The target is a peptidase S24/S26A/S26B/S26C domain-containing protein from Oxalobacteraceae.

Target sequence: MTRLCEVLGITPRWLLYGEAERTTADLLPGAMPVHVTGPDDDGHIQIPMVTLRLQAGVTGFQTETDRRDGGTFGVRKRVIAQKNLSPDKLVAIPVQGESMEPALYDGDIVVIDTADKRPVDGVVFAVNYEGEAIVKRLSRDAGDWWLTSDNIDQRKYHRKICRGEACIIVGRVVLRETLRV

Starting nanobody sequence: QVQLVESGGGLVQAGGSLRLSCAVSGRTVDDLDMGWFRQAPGKEREFVAGIDALFGFRYVADSAKGRFTISRDNAKNSVYLQMDSLKPEDTALYYCAAARRDVDRLLDEPDEYDYWGQGTQVTVSS

The two are predicted to dock like this:
């Protein structure tokens, strides 16, 4: 866990919190567990953590968030600008399972650009597949789109056809954070 | 442990093309954010192009936009810089750089990279 902290500009927060503040959670809005505070710390955008649900009878999808339950995920503004992303179109979800190893590990956080839903061969997308949010690599083969897993065990993680209302593309995965090194 | 070896530099006439290669060892190339930087004599090291590890986003410096293309070949564990429409001001020592994919990365910041190659010289004659 990397935290960047710097004492510059904390006097107002010390006054607001007081010396007796006992909670360690969210001492500062948008704070990161890193040791530097400066333009980079102040230059973060908070991305909502969401649950992705299919909307009945519609070919689209609906994000279902409870910010208190899901929290947020901070991303440096410069990274968002460098990738030409629109912050208001970004959502974050946790990766579940081992199917995308070694690219993505269980518990990794991925950021999804919901403005980019056009399938592209070889690109990682978040999809709602049969009601569940999953992260897979799309592959174009024999006139169909397929959800493929990066894991070498292709018998266990075999590809699945992405077709119709059972497979709704949520957006392109554009960032990942992992605790594994 | 990670080692980067550049090749493909040389002398070329203005308007010509070169393709630089960066061979990666010690780690698979798709596990690394990769960048190309250059340094002309008496100048600061300058970002040229970068590609992120997992998702293939590319970022090219304004001075190279439309002329240079970065690509990755997982089978050969290499990254390439295709340089077209070369100009004399492109003359520099070109470095390959790499960083592990464990946090968000600014591809154009040299301090964000952990590993550097020795460089390959590109000289563009008038």
């Amino acid at each position: 866990m990397t935290r960047l902290c710097e004492v510059l500009g904390i006097t107002p927060r010390w006054l607001l919190y007081g010396e007796a503040e006992r909670t360690t959670a969210d001492l500062l809005p948008g704070a990161m567990p890193v040791h530097v505070t400066g333009p980079d710390d102040d230059g973060h955008i908070q991305i909502p953590m969401v649950t992705l649900r299919l909307q009945a009878g519609v070919t689209g999808f609906q994000t279902e968030t409870d910010r208190r339950d899901g929290g947020t995920f901070g991303v440096r503004k410069r990274v968002i600008a460098q990738k030409n992303l629109s912050p208001d179109k970004l959502v974050a979800i946790p990766v579940q399972g081992e199917s995308m190893e070694p690219a993505l590990y269980d518990g990794d956080i991925v950021v999804i650009d919901t403005a980019d839903k056009r399938p592209v061969d070889g690109v990682v997308f978040a999809v709602n597949y049969e009601g569940e949010a999953i992260v897979k690599r799309l592959s174009r083969d024999a006139g169909d789109w397929w959800l493929t897993s990066d894991n070498i065990d292709q018998r266990k993680y075999h590809r699945k056809i992405c077709r119709g209302e059972a497979c709704i593309i949520v957006g392109r995965v554009v960032l990942r954070e992992t605790l594994r090194v | 442990q990670v080692q980067l070896v550049e090749s493909g530099g040389g002398l070329v006439q203005a308007g010509g093309s070169l393709r630089l290669s960066c061979a990666v060892s010690g780690r698979t190339v798709d596990d690394l954010d990769m960048g190309w930087f250059r340094q002309a004599p008496g100048k600061e090291r300058e970002f040229v192009a970068g590609i992120d590890a997992l998702f293939g986003f590319r970022y090219v410096a304004d001075s190279a936009k439309g002329r240079f293309t970065i690509s990755r070949d997982n089978a050969k564990n290499s990254v390439y810089l295709q340089m077209d429409s070369l100009k004399p001001e492109d003359t520099a020592l070109y470095y390959c750089a790499a960083a592990r994919r464990d946090v968000d990365r600014l591809l154009d910041e040299p301090d964000e990279y952990d590993y550097w190659g020795q460089g390959t010289q590109v000289t563009v004659s008038s």

All structures and changes in binding described here are computed predictions, unconfirmed by measurement.

## Step 1: G56D, L106F, L107Y

In the binder, Gly56 of CDR2 has no lasting target contact. In CDR3, Leu106 rests against target Arg76, Arg78 and Val79, while Leu107 touches target Gln82 and forms a backbone hydrogen bond with it. The mutations add an acid and two aromatic rings.

Together they are predicted to be very harmful. No reliable binding arrangement emerges to explain why, and the starting nanobody remains the best design so far.

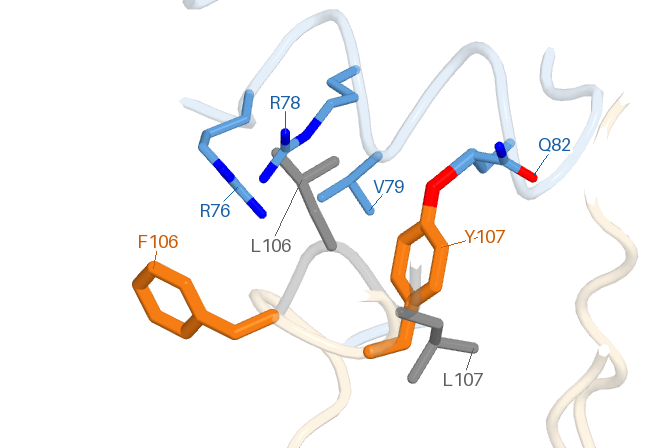
L106F and L107Y near target Arg76, Arg78, Val79 and Gln82, with old side chains gray, new ones orange and target residues blue. Each close-up shows one of several predicted models, with close polar atoms joined by dashes; the discussion ignores those that don't recur across predictions.

## Step 2: L106R, E109R, E112K

Three CDR3 positions become positively charged. Binder Leu106 lies against target Arg76 and Arg78, while binder Glu109 and Glu112 form salt bridges with Arg78 and Arg76, respectively.

The predicted effect is severely harmful, and the mutations are dropped. The complex cannot be modelled with confidence, but repulsion from the target's arginines is a likely cause.

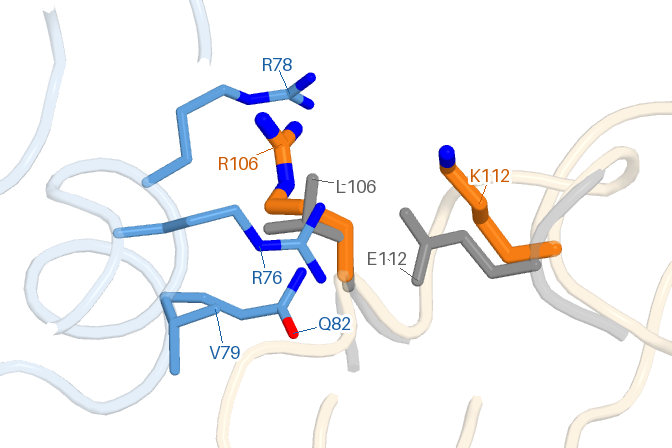
L106R and E112K, overlaid on the earlier pose near target Arg76 and Arg78.

## Step 3: Y59S, L106F, D108T

Binder Tyr59 touches target Gln82, and binder Asp108 hydrogen-bonds to that glutamine while pairing with target Arg78. Both become small hydroxyl-bearing residues as binder Leu106 becomes phenylalanine.

This set is also predicted to be very harmful and is discarded. Losing a ring contact and a salt bridge may contribute, though there is no dependable structure to check.

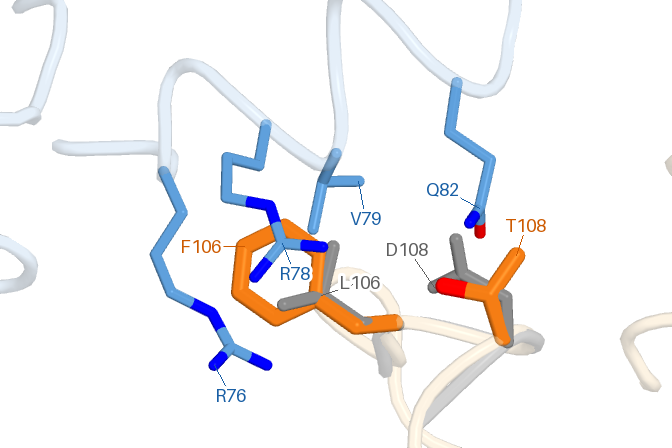
L106F and D108T, overlaid on the earlier pose near target Arg78, Val79 and Gln82.

## Step 4: V103S, L106F

Binder Val103, a CDR3 residue without a steady target partner, becomes the smaller, polar serine. Phenylalanine again replaces the leucine lying against target Arg76, Arg78 and Val79.

The pair is predicted to be harmful, so the starting design stays. The binder's placement is uncertain, and contacts offer no explanation.

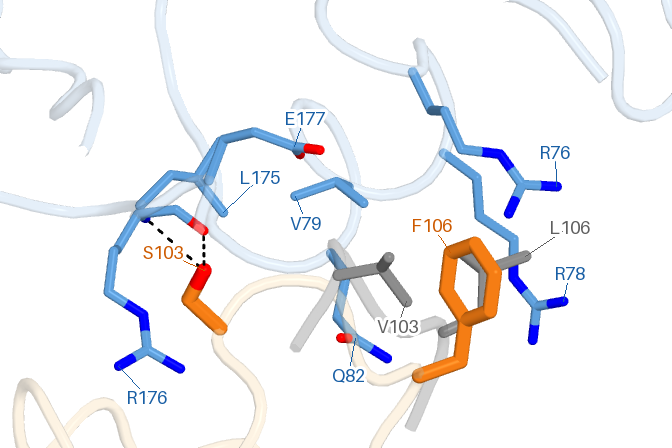
L106F and V103S with target Arg76, Arg78, Val79, Leu175 and Arg176.

## Step 5: V103S, L106F, L107Y

The same two mutations are joined by a tyrosine in place of binder Leu107, which touches and backbone-bonds to target Gln82.

The trio is predicted to be very helpful and becomes the best design so far. Binder Ser103 sits against target Leu175 and hydrogen-bonds to the backbone of target Arg176. Binder Phe106 keeps the leucine's partners and reaches target Asp42, while binder Tyr107 lies against Gln82. Elsewhere, binder Tyr59 gains a hydrogen bond to target Lys83, binder Arg101 stops packing against Arg176, and binder Glu112 loses its salt bridge.

Only L107Y separates this design from step 4, so the tyrosine matters in this setting. Yet step 1 contains both rings too. The mutations probably cooperate, with the serine anchoring a loop shape that suits the rings.

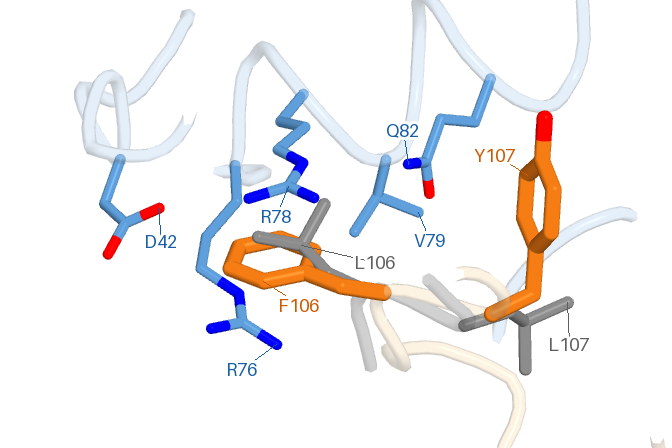
L106F and L107Y with target Asp42, Arg76, Arg78, Val79 and Gln82.

## Step 6: Y59W, R101W, R105V

Binder Tyr59 contacts target Gln82 and Lys83, binder Arg101 hydrogen-bonds to the backbone of target Pro102, and binder Arg105 only grazes the target. All become more hydrophobic.

The change is predicted to be strongly harmful and is not kept. Binder Trp59 bonds to the Gln82 backbone and touches Lys83, but Trp101 finds no stable partner and Val105 stays peripheral. Binder Ser103 also loses its bond to target Arg176, and binder Phe57 its contact with target Arg172. The lost anchors plausibly outweigh the new contacts.

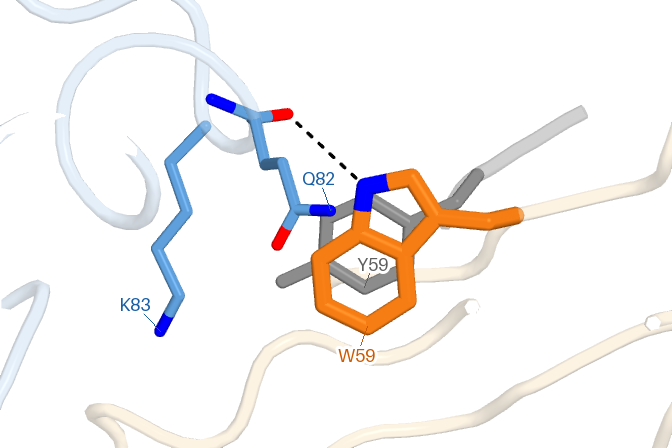
Y59W beside target Gln82 and Lys83.

## Step 7: D102F, S103P, Y107S

Binder Asp102 brushes target Arg176, binder Ser103 bonds to that residue's backbone, and binder Tyr107 covers target Gln82.

Replacing them is predicted to be very harmful, leaving the step 5 design in place. No trustworthy pose results. Proline lacks serine's hydrogen-bond donors and restricts the backbone, which may disturb a loop that is also losing its tyrosine.

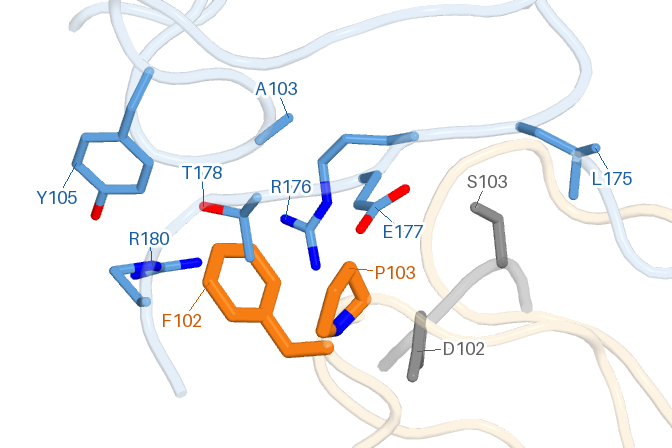
S103P and D102F, overlaid on the earlier pose near target Leu175, Arg176 and Glu177.

## Step 8: F57Y, R101Y

Binder Phe57, in CDR2, nestles against target Lys83, Arg172 and Val174, while binder Arg101 holds the target backbone at Pro102.

Two tyrosines here are predicted to be harmful, and neither is kept. Binder Tyr57 retains the packing and adds a hydrogen bond to the Lys83 backbone. Binder Tyr101 switches to target Arg176, and binder Ser103 gains a bond to target Glu177. These contacts do not readily explain the result, although losing the Pro102 bond may matter.

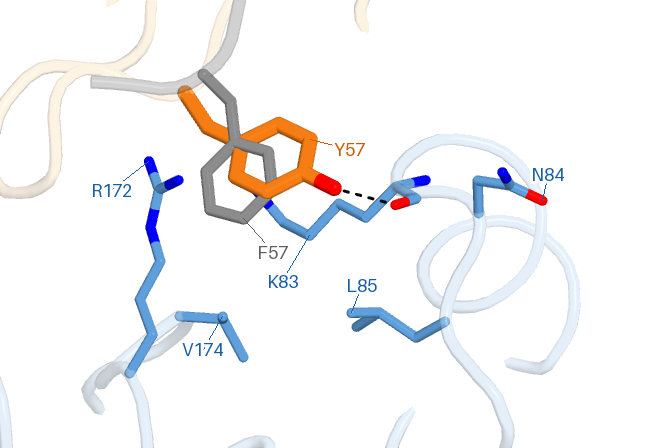
F57Y among target Lys83, Leu85, Arg172 and Val174.

## Step 9: G56D, D104Y

Binder Gly56 just reaches target Arg172. Binder Asp104 holds target Arg76 through a salt bridge and a backbone hydrogen bond.

These mutations are predicted to be helpful, and both join the best design so far. Binder Asp56 forms a backbone hydrogen bond with Arg172. Binder Tyr104 lies across target Val75, Val79, Leu175 and Glu177, hydrogen-bonding to the last. Target Gln82 trades its bond with binder Asp108 for a backbone bond with binder Arg105.

Covering hydrophobic surface may repay the lost salt bridge, and an acid should suit the surroundings of Arg172, but neither mutation can be credited alone. G56D also appears in step 1, a reminder that a harmful set does not condemn each member.

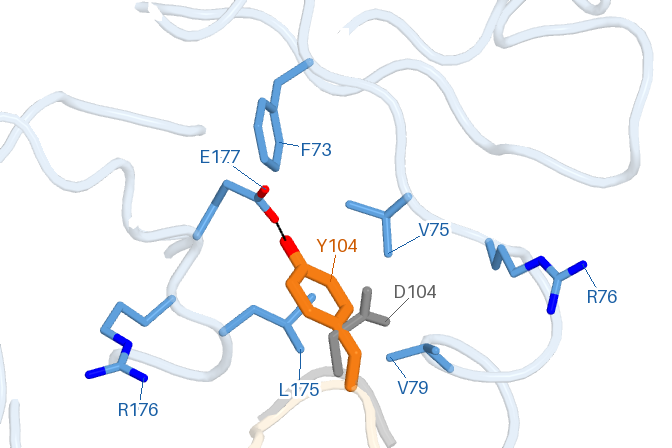
D104Y with target Val75, Arg76, Val79, Leu175 and Glu177.

## Step 10: F57D, R101W

Binder Phe57 now touches target Lys83, Leu85, Arg172 and Val174. Binder Arg101 bonds to target Pro102, close to the like charge of target Arg176.

An aspartate and a tryptophan in their places are predicted to be very harmful and are rejected. The geometry is uncertain, but a short acid probably cannot replace the ring's packing, and tryptophan at 101 already lacked a partner in step 6.

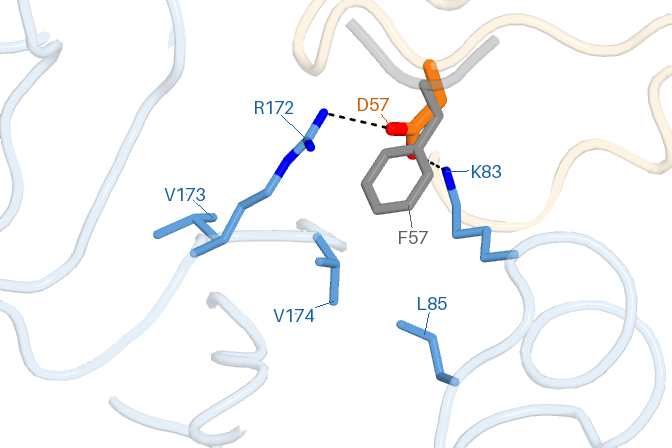
F57D among target Lys83, Leu85, Arg172 and Val174.

## Step 11: Y104G, F106R

Two binder rings are removed: Tyr104, which spans target Val75, Val79 and Leu175, and Phe106, which meets target Arg76, Arg78 and Val79.

The prediction is strongly harmful, with no well-defined complex, so both rings stay. Glycine presumably uncovers hydrophobic surface and loosens the loop, while arginine brings positive charge to a positive patch.

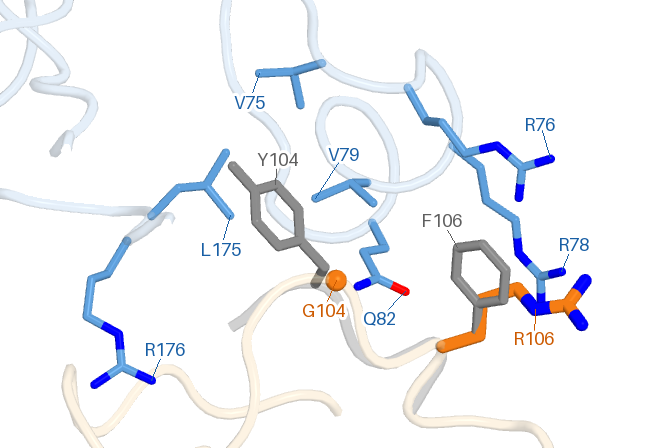
Y104G and F106R, overlaid on the earlier pose near target Val75, Arg76, Arg78 and Leu175.

## Step 12: F55E, F57E, E109Q

Binder Phe55 sits among target Leu104, Val124 and the strand from Val173 to Arg176, with binder Phe57 nearby on Val174. Both become acidic, while binder Glu109 gives up the charge that pairs it with target Arg78.

This combination is predicted to be very harmful and is set aside. No clear binding mode remains. Burying carboxylates against hydrophobic residues is probably costly even with arginines nearby, and the lost salt bridge may add to the cost.

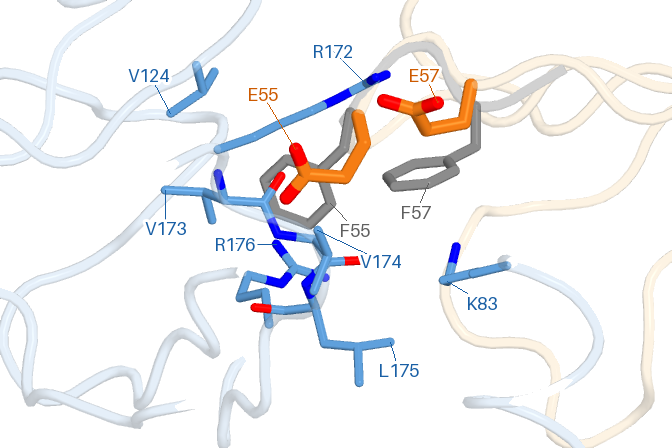
F55E and F57E, overlaid on the earlier pose near target Val124, Arg172 and Val174.

## Step 13: F57L, Y104Q, Y107S

Smaller side chains replace three binder rings: Phe57 by target Val174, Tyr104 by target Val75 and Leu175, and Tyr107 by target Gln82.

A large harmful effect is predicted, and the step 9 design stands. Reduced packing across both loops is a reasonable inference, although the binder cannot be placed reliably.

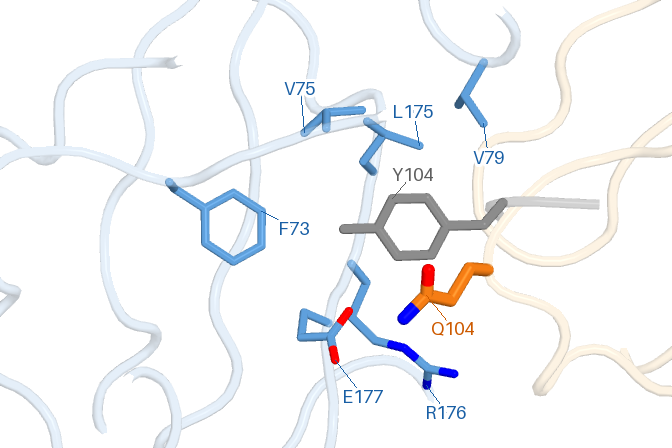
Y104Q, overlaid on the earlier pose near target Val75, Val79, Leu175 and Glu177.

## Step 14: R100V, Y104K

Binder Arg100 only skims target Val181, whereas binder Tyr104 combines hydrophobic packing with a hydrogen bond to target Glu177.

The pair is predicted to be harmless, leaving binding about unchanged, and is not adopted. Binder Val100 has no steady contact, but binder Lys104 forms a salt bridge with Glu177. Target Gln82 bonds to binder Asp108 again instead of Arg105. The new charge pair may compensate for the missing ring.

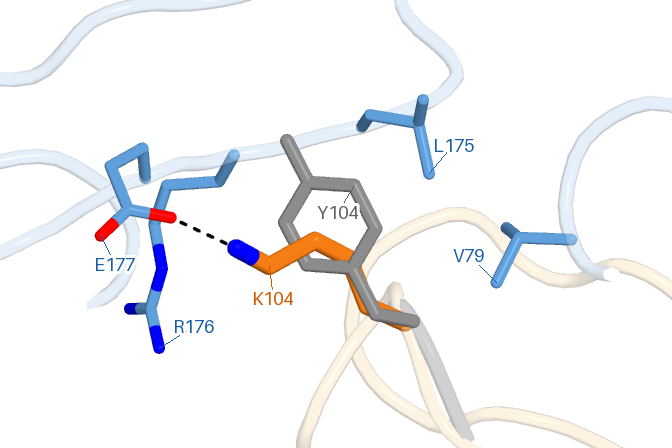
Y104K near target Val79, Leu175 and Glu177, with the old binder overlaid on the new pose.

## Step 15: Y104G, E109R, E112G

Glycine replaces binder Tyr104, the partner of target Leu175 and Glu177, and binder Glu112, now without a stable contact. Binder Glu109, paired with target Arg78, reverses its charge.

These mutations are predicted to be highly harmful and are dropped. The pose is unresolved, but glycine offers no substitute for the ring, and Arg78 would probably repel the new arginine.

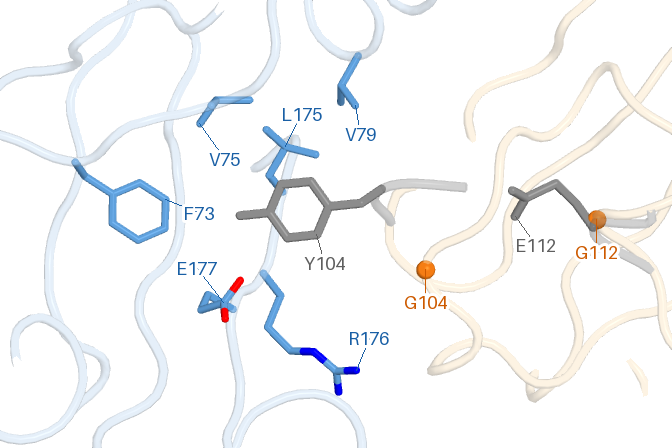
Y104G and E112G, overlaid on the earlier pose with target Val75, Leu175 and Glu177.

## Step 16: D102R, F106R

Arginine replaces both binder Asp102, which has no persistent contact, and binder Phe106, which lies against target Arg76, Arg78 and Val79.

The result is predicted to be very harmful, so neither is retained. There is no reliable complex to inspect, but charge repulsion would fit this step along with steps 2 and 11.

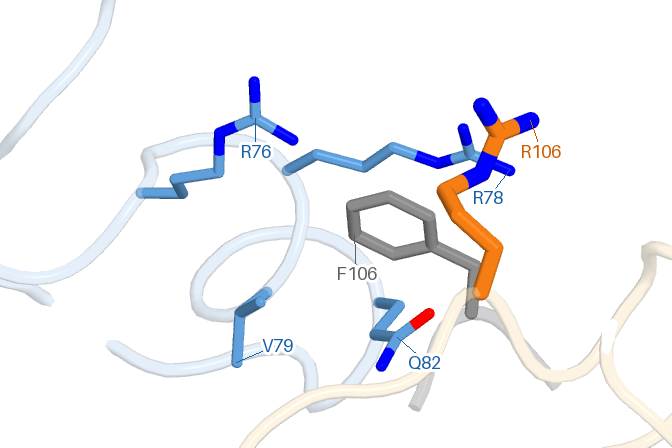
F106R, overlaid on the earlier pose near target Arg76, Arg78 and Val79.

## Step 17: R101Y, R105A

Binder Arg101 bonds to the backbone of target Pro102, and binder Arg105 makes a backbone hydrogen bond with target Gln82.

Exchanging them is predicted to be severely harmful, and both arginines stay. Binder Tyr101 again turns to target Arg176, while binder Ala105 scarcely reaches the target. Binder Tyr104 shifts from target Val79 and Leu175 to Arg176, and binder Ser103 also leaves Leu175. These losses may outweigh gains such as a salt bridge between binder Asp52 and target Lys83.

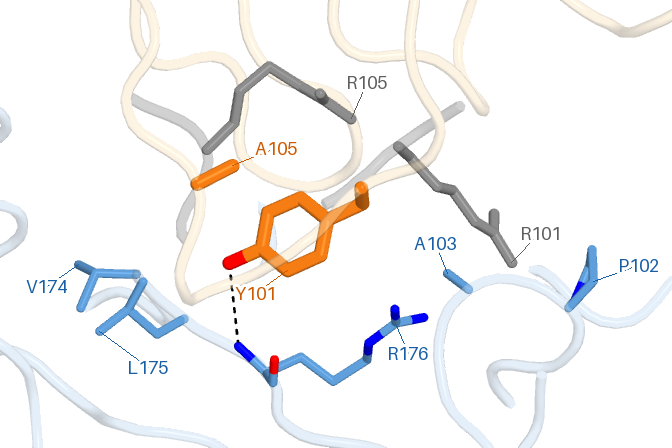
R101Y and R105A with target Pro102, Leu175 and Arg176.

## Step 18: L54N, F106E

Binder Leu54 touches target Ala103 and Arg176, and binder Phe106 covers target Val79 and the neighbouring arginines. They become an amide and an acid.

This step is predicted to be very harmful and is discarded. With no settled pose, the reason is tentative: a complementary charge may not make up for lost nonpolar packing at these two sites.

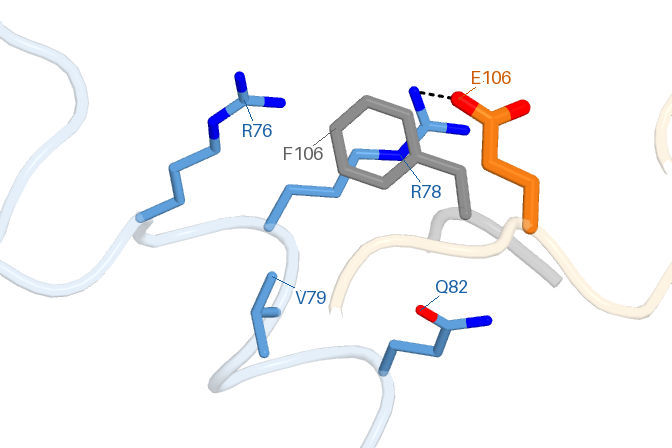
F106E near target Arg76, Arg78, Val79 and Gln82.

## The resulting design

The best design overall comes from step 9 and carries G56D, V103S, D104Y, L106F and L107Y. It is predicted to be far better than the starting nanobody, with a confidently modelled interface.

Final sequence: QVQLVESGGGLVQAGGSLRLSCAVSGRTVDDLDMGWFRQAPGKEREFVAGIDALFDFRYVADSAKGRFTISRDNAKNSVYLQMDSLKPEDTALYYCAAARRDSYRFYDEPDEYDYWGQGTQVTVSS

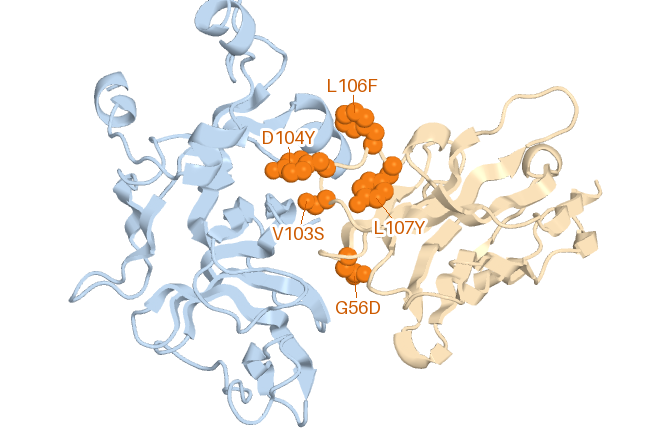
The final complex, with the target pale blue, the binder pale orange and the mutated side chains as orange spheres.

## What this target wants

The predictions favor hydrophobic packing from two loops, edged with polar anchors. In the binder's CDR2, that means Leu54, Phe55 and Phe57 around the target strand from Arg172 to Arg176, supported by Asp56 and Tyr59. In CDR3, they favor a small hydrogen-bonding residue at 103 together with rings at 106 and 107, which face the target helix bearing Arg78, Val79 and Gln82. Binder position 104 does best with a side chain that engages target Glu177, either tyrosine or lysine. Arginine at 101 and acids at 108 and 109, facing target Arg78, appear worth keeping.

The predictions disfavor positive charge near target Arg76 and Arg78, acids in place of the binder's phenylalanines, and proline at 103 or glycine at 104. Because every step changes several residues, these preferences are best read as applying to combinations.